Biochemist: What surface does our minibinder cover on this glutathione transferase from leotiomyceta?

The target sequence is: MTQPITLYSHITGPNPWKVSIILEELKIPYTTKFLEPYETLNPNGRVPAITDPNTSLTLWESGAIIEYLIDTYDQTTQLSYTSSPERYHTKQWLHFQMSGQGPYFGQAHWFTKMHSEKVDSVIDRFLAQIKRVLYVLDRHLKGKEWLVGDKCTYADLSFVMWNEGIPWIFGDRAGELEMEKDYPNFFAWHTRLMERPSVKKVFEDKAAAKSGELPL

The starting binder is: MTLLEKLTEKAVKALQEEEKALTENGGDLPQARKAIEAYYATVREAQKHLSPEDLEEFLKPWEFYQ

Structure prediction before any mutation:
């Protein structure tokens, strides 16, 4: 039996829950912890981080964790490709998620919700970057079901948590986004991802953590 | 102030202190840890005492904080 991976996580932060989706998809046993001294595991002091007793590995950075889980546990290529070009196109989209989606959406969230003052020009810039990501995804997905090839991969799944957050980030400006009308291919793709049992399970677990049904 | 408002203020302050420790204090990980522990203590208090509707409202501002 595979020993459980420990996932060091956050109640609401999207990057740890992104890793949870991969764990659920591959049916890897895991335990989630919210308040452990993960800074001794990660010089950056953020989550997610994992410890895997099966391989004696400690690892941080959500994209690196995803690639590790795929390399180690996706031996039947359920969520991946082994051949060129698909193998590298899948990595390409994961890296776009890591550099172009997560950080920009995170700054949009910070400046709209958390920063000590509202700086309209900064907010406008970061919300425009979200629209740019939507445009890139929508344009690429025209005539396609998935980002790469003919099946869902870890790259598709990596976008789910931040994309589901877009209306919350926009807040009172959410009316600027008519997603199905303005980004129809993105909208259809995100809907397909949200219908997956693994994704539903992760959102149920997130809701349970938020309500206090699951201990912190 | 209402309980919702008091707890929201505590949570915002804790998250701002965490970010300050990570960025403005040259990456002071022990101080950032202390701040996130204060945030989670506030979340546990909210879970115990707020109605479901108020708890949902309490969590909204940091739904995607990372």

Structural biologist: It covers the target's loops around I11, L35 and R46, the helices bearing W110 and W168, and the stretch from K206 to L216. All structures and binding effects here are computed, not measured.

Biochemist: The first step is Q47→L, in binder helix 2. What happens?

Structural biologist: Q47 hydrogen-bonds to the backbone of target A209 and K210 and rests against S211 and G212. Predicted binding is weaker with the edit. Leucine keeps only the S211 contact, and its inability to form side-chain hydrogen bonds is the likely cost.

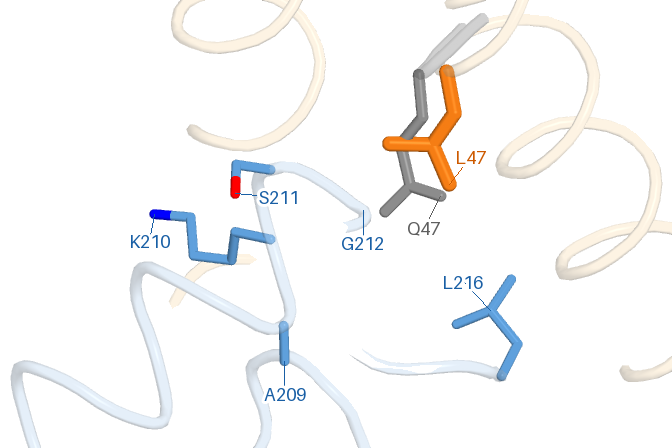
Q47→L, with the old side chain gray, the new one orange, and target A209, K210, S211, G212 and L216 blue. These views use one predicted model apiece and draw its polar contacts as dashes; some don't hold up in repeat predictions, and the text doesn't count them.

Biochemist: Back on the starting design, what about Q47→R/E63→D/Q66→E?

Structural biologist: Besides Q47, this changes the binder's tail, where E63 forms salt bridges with target K206 and K210, and Q66 grazes the area around N15. The result is weaker predicted binding. R47 bonds to the target backbone at G212 and L214, D63 reaches only K210, and E66 bonds to N15. Binder Y40 also loses target I11 and L216. Any of these shifts could contribute.

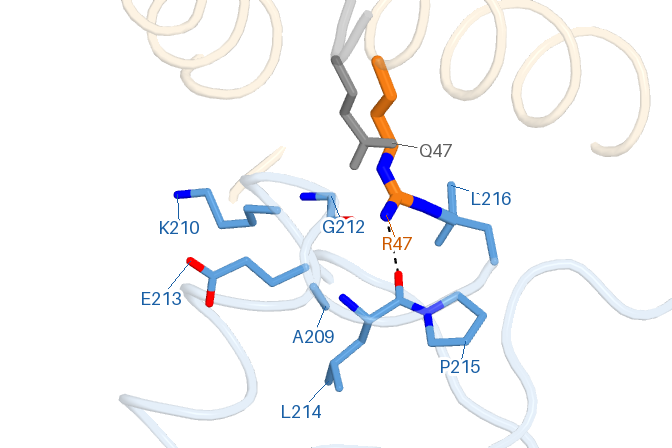
Q47→R beside target A209, K210, G212, L214 and L216.

Biochemist: And Y65→M in the tail?

Structural biologist: Y65 lies against target H109 and W110. Predicted binding is about the same, so tyrosine stays. Methionine touches H109 and M114, while binder Q66 gains target W162, suggesting an even trade.

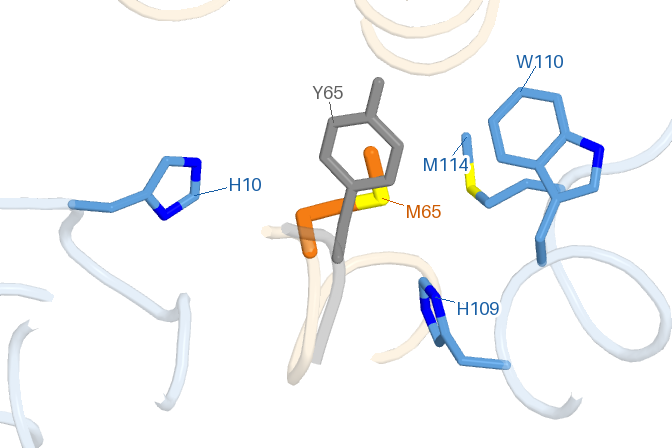
Y65→M with target H10, H109, W110 and M114.

Biochemist: What does Q47→R do alone?

Structural biologist: It replaces the amide bonded to target A209 and K210, and predicted binding comes out weaker. Arginine bonds to the G212 backbone and touches L216. The longer side chain apparently finds new partners that cannot make up for the old ones.

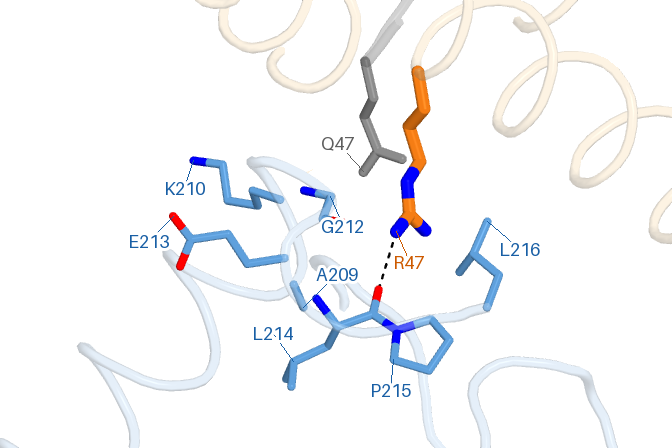
Q47→R near target A209, K210, G212 and L216.

Biochemist: How about E19→Q/I36→L/A41→E?

Structural biologist: In helix 1, E19 forms a salt bridge with target R46 and touches W110. In helix 2, I36 grazes target Y38, and A41 has no steady partner. Predicted binding is stronger, making this the best design so far. Q19 keeps W110 without the salt bridge, L36 settles against Y38, and E41 stays unengaged. Binder Q66 gains target W162 and a bond to the N15 backbone. Leucine may fit the aromatic ring better, but no edit can be credited separately.

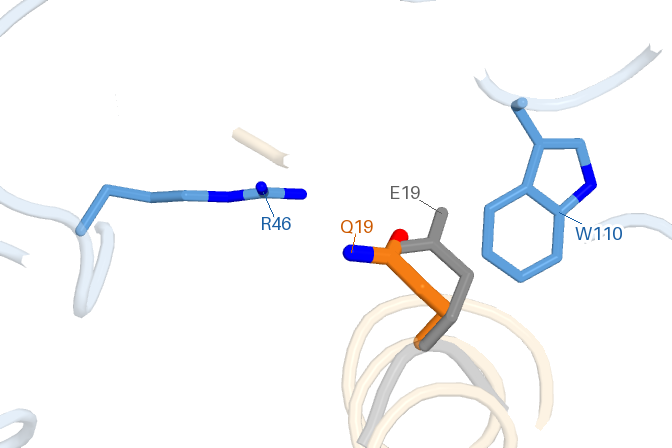
E19→Q with target R46 and W110.

Biochemist: Carrying those forward, what does W62→H give?

Structural biologist: In the tail, W62 touches target M114, and its backbone bonds to T12. This step gives stronger predicted binding and is kept. Histidine retains the backbone bond and gives up M114, while binder V12, Q16 and E63 gain packing with target M114, W110 and K210, respectively. The smaller ring may let the binder seat more closely.

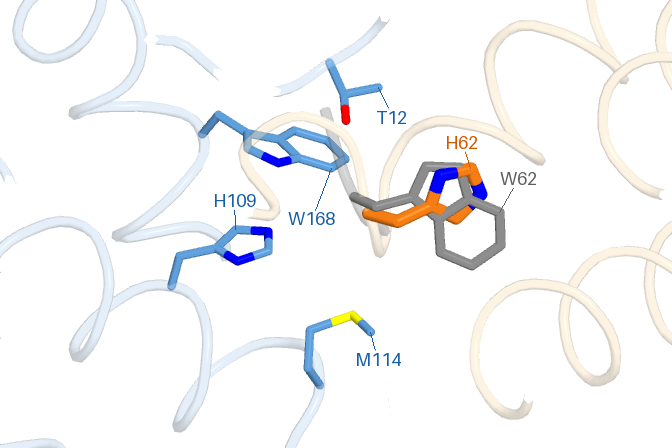
W62→H among target T12, H109, M114 and W168.

Biochemist: And A14→S in helix 1?

Structural biologist: A14 has no steady target contact. Predicted binding is essentially unchanged, and alanine stays. Serine finds no partner either, which probably explains the indifference.

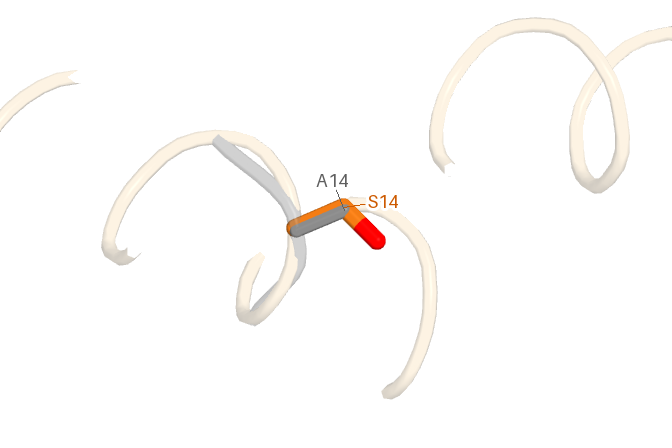
A14→S, with no target residue close enough to draw.

Biochemist: What about Q47→R on the best design so far?

Structural biologist: Q47 still bonds to the backbone of target A209 and K210. Predicted binding is again weaker. Arginine touches S211, G212 and L216 and bonds to the L214 backbone, while binder L29 loses target E39. Each replacement has forfeited glutamine's original hydrogen bonds, the likely common cause.

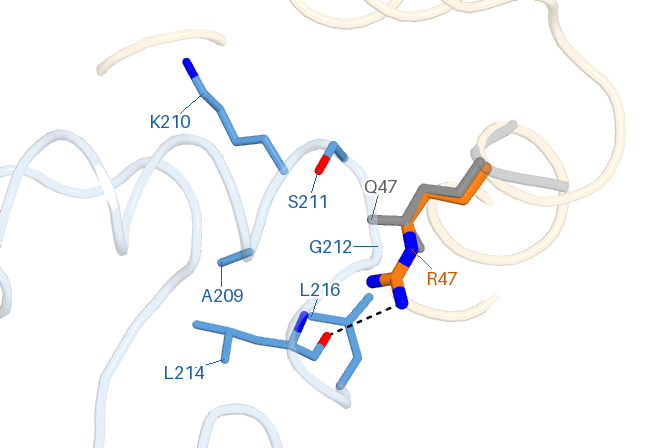
Q47→R with target A209, K210, S211, G212, L214 and L216.

Biochemist: What comes of V12→W/E37→A/E63→F?

Structural biologist: V12 touches target M114, E37 touches L35, and E63 meets W168 while pairing with K206 and K210. Predicted binding is far weaker. W12 reaches target K113 and M114, A37 loses contact, and F63 lies against G165, with other contacts shifting across the interface. Removing the charge that complements the lysines is a plausible cause, though the bulky tryptophan or the lost L35 contact could share the blame.

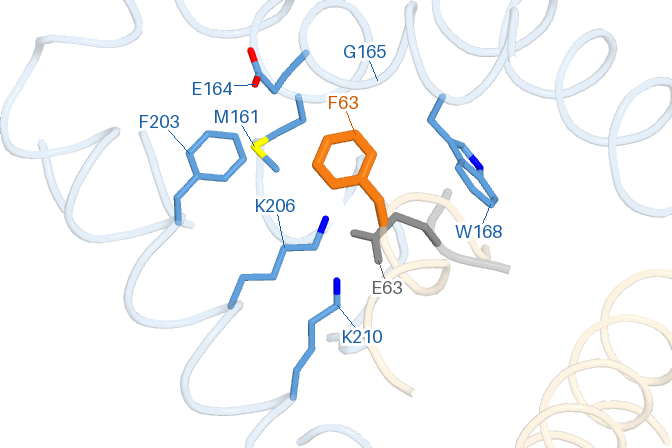
E63→F near target G165, W168, K206 and K210.

Biochemist: And V12→I/Q19→D/L36→M?

Structural biologist: The old residues touch target M114, W110 and Y38, respectively. There is little change in predicted binding, so none of these edits is kept. I12 holds M114, D19 holds W110 and adds a salt bridge to R46, and M36 only skims Y38 and its neighbours. Gains and losses may cancel.

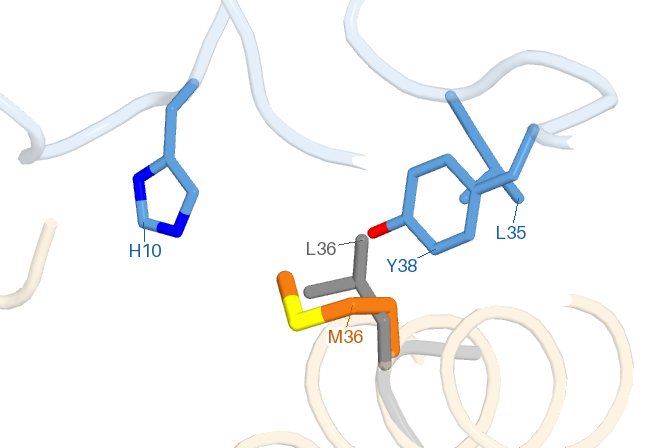
L36→M beside target H10, L35 and Y38.

Biochemist: What does L59→F do in helix 3?

Structural biologist: L59 rests against target K210. Predicted binding becomes stronger, and F59 joins the best design so far. The ring keeps K210 and also reaches I11 and T12, although binder V43 loses I11. The larger nonpolar side chain probably helps by spanning separate parts of the target surface.

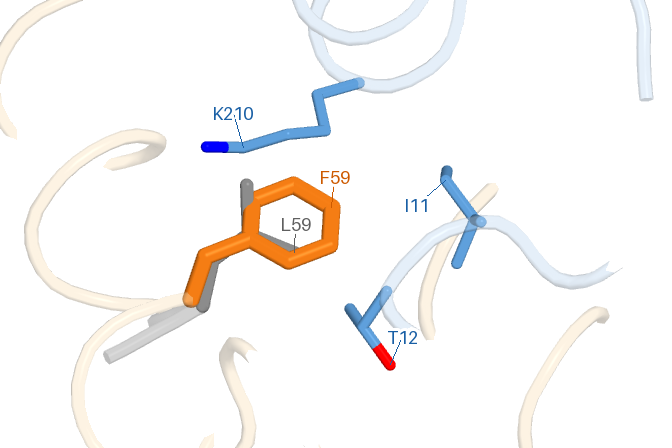
L59→F with target I11, T12 and K210.

Biochemist: How does Y39→H/V43→M/L55→V fare?

Structural biologist: Y39 grazes the target's H10 to T12 loop, V43 touches L216, and L55 touches S211. Together the edits make predicted binding far weaker. All the new side chains make only glancing contact, and the binder's tail loses backbone bonds to target H109 and T12. Despite gains elsewhere, including a salt bridge from binder E56 to target K210, the helices may seat less well.

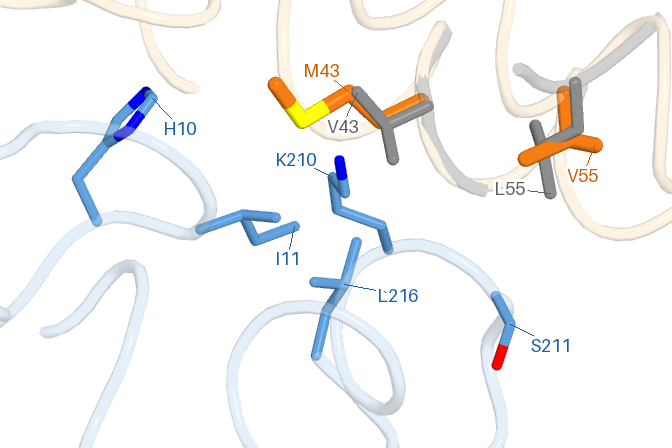
V43→M/L55→V with target H10, I11, K210, S211 and L216.

Biochemist: What about E18→H/F59→L/H62→T?

Structural biologist: E18 forms a salt bridge with target R46, and F59 spans I11, T12 and K210. Binder H62 now only brushes target T12, H109 and M114. Predicted binding ends up weaker. H18 loses the salt bridge, L59 keeps only K210, and T62 remains peripheral. That fits the earlier advantage of phenylalanine at 59, though the lost charge pair may matter too.

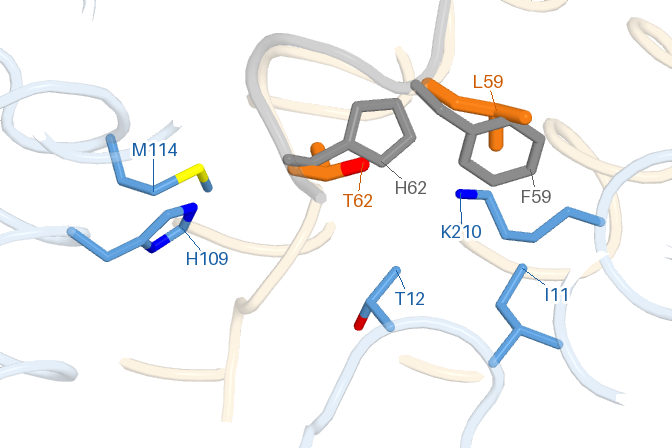
F59→L/H62→T with target I11, T12, H109, M114 and K210.

Biochemist: And F64→Q in the tail?

Structural biologist: F64 nestles against target P14, G165 and W168. Predicted binding holds roughly level, so phenylalanine stays. Glutamine touches H109, G165 and I169, and that alternative fit may compensate for the missing ring.

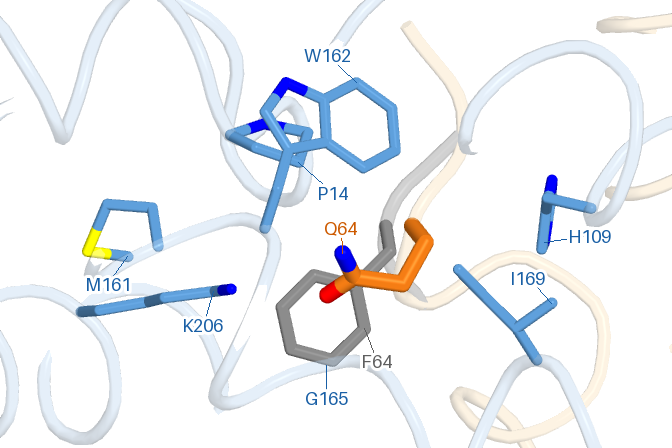
F64→Q among target P14, H109, G165 and I169.

Biochemist: What happens with K60→L in helix 3?

Structural biologist: K60 lies against target W168. The edit leaves predicted binding about where it was and is not adopted. Leucine only grazes W168, suggesting that this contact contributes little.

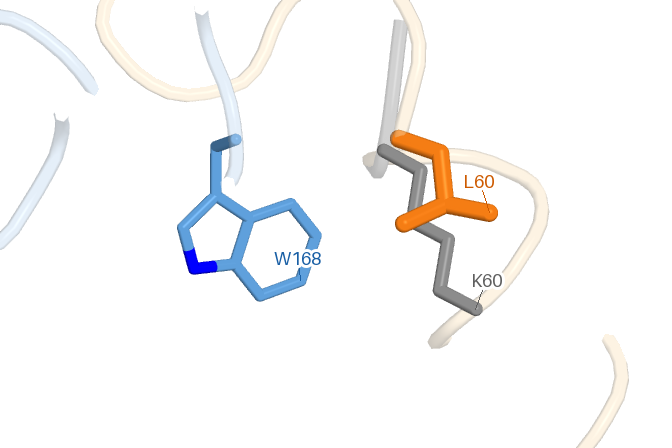
K60→L beside target W168.

Biochemist: Which design is best overall?

Structural biologist: The one carrying E19→Q/I36→L/A41→E/L59→F/W62→H. Its predicted binding is far stronger than the starting design's, and its interface is modelled with confidence.

Its sequence is: MTLLEKLTEKAVKALQEEQKALTENGGDLPQARKALEAYYETVREAQKHLSPEDLEEFFKPHEFYQ

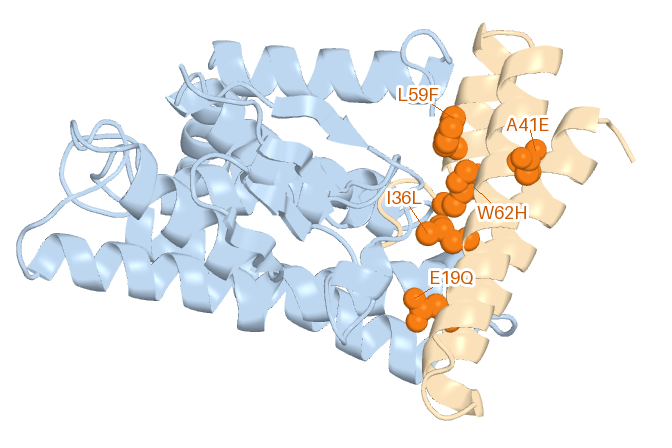
The final complex, with the target pale blue, the binder pale orange, and side chains that differ from the start as orange spheres.

Biochemist: So what does this target want from a binder?

Structural biologist: The predictions favor glutamine at binder position 47, bonding to the backbone of target A209 and K210. They also favor phenylalanine at 59, spanning target I11, T12 and K210, and histidine over the bulkier tryptophan at 62.

Combined edits give less direct support for glutamates at 18 and 63, facing target R46 and the K206 and K210 pair, and for nonpolar L36, V43 and L55 on the binder. Binder Y40 and the tail backbone also carry the modelled interface, though neither is tested alone. Positions 14, 60, 64 and 65 tolerate the replacements tried, without gain.

The predictions argue against leucine or arginine at 47, and most strongly against the combined changes at 12, 37 and 63 or at 39, 43 and 55, which give up salt bridges or close helix packing.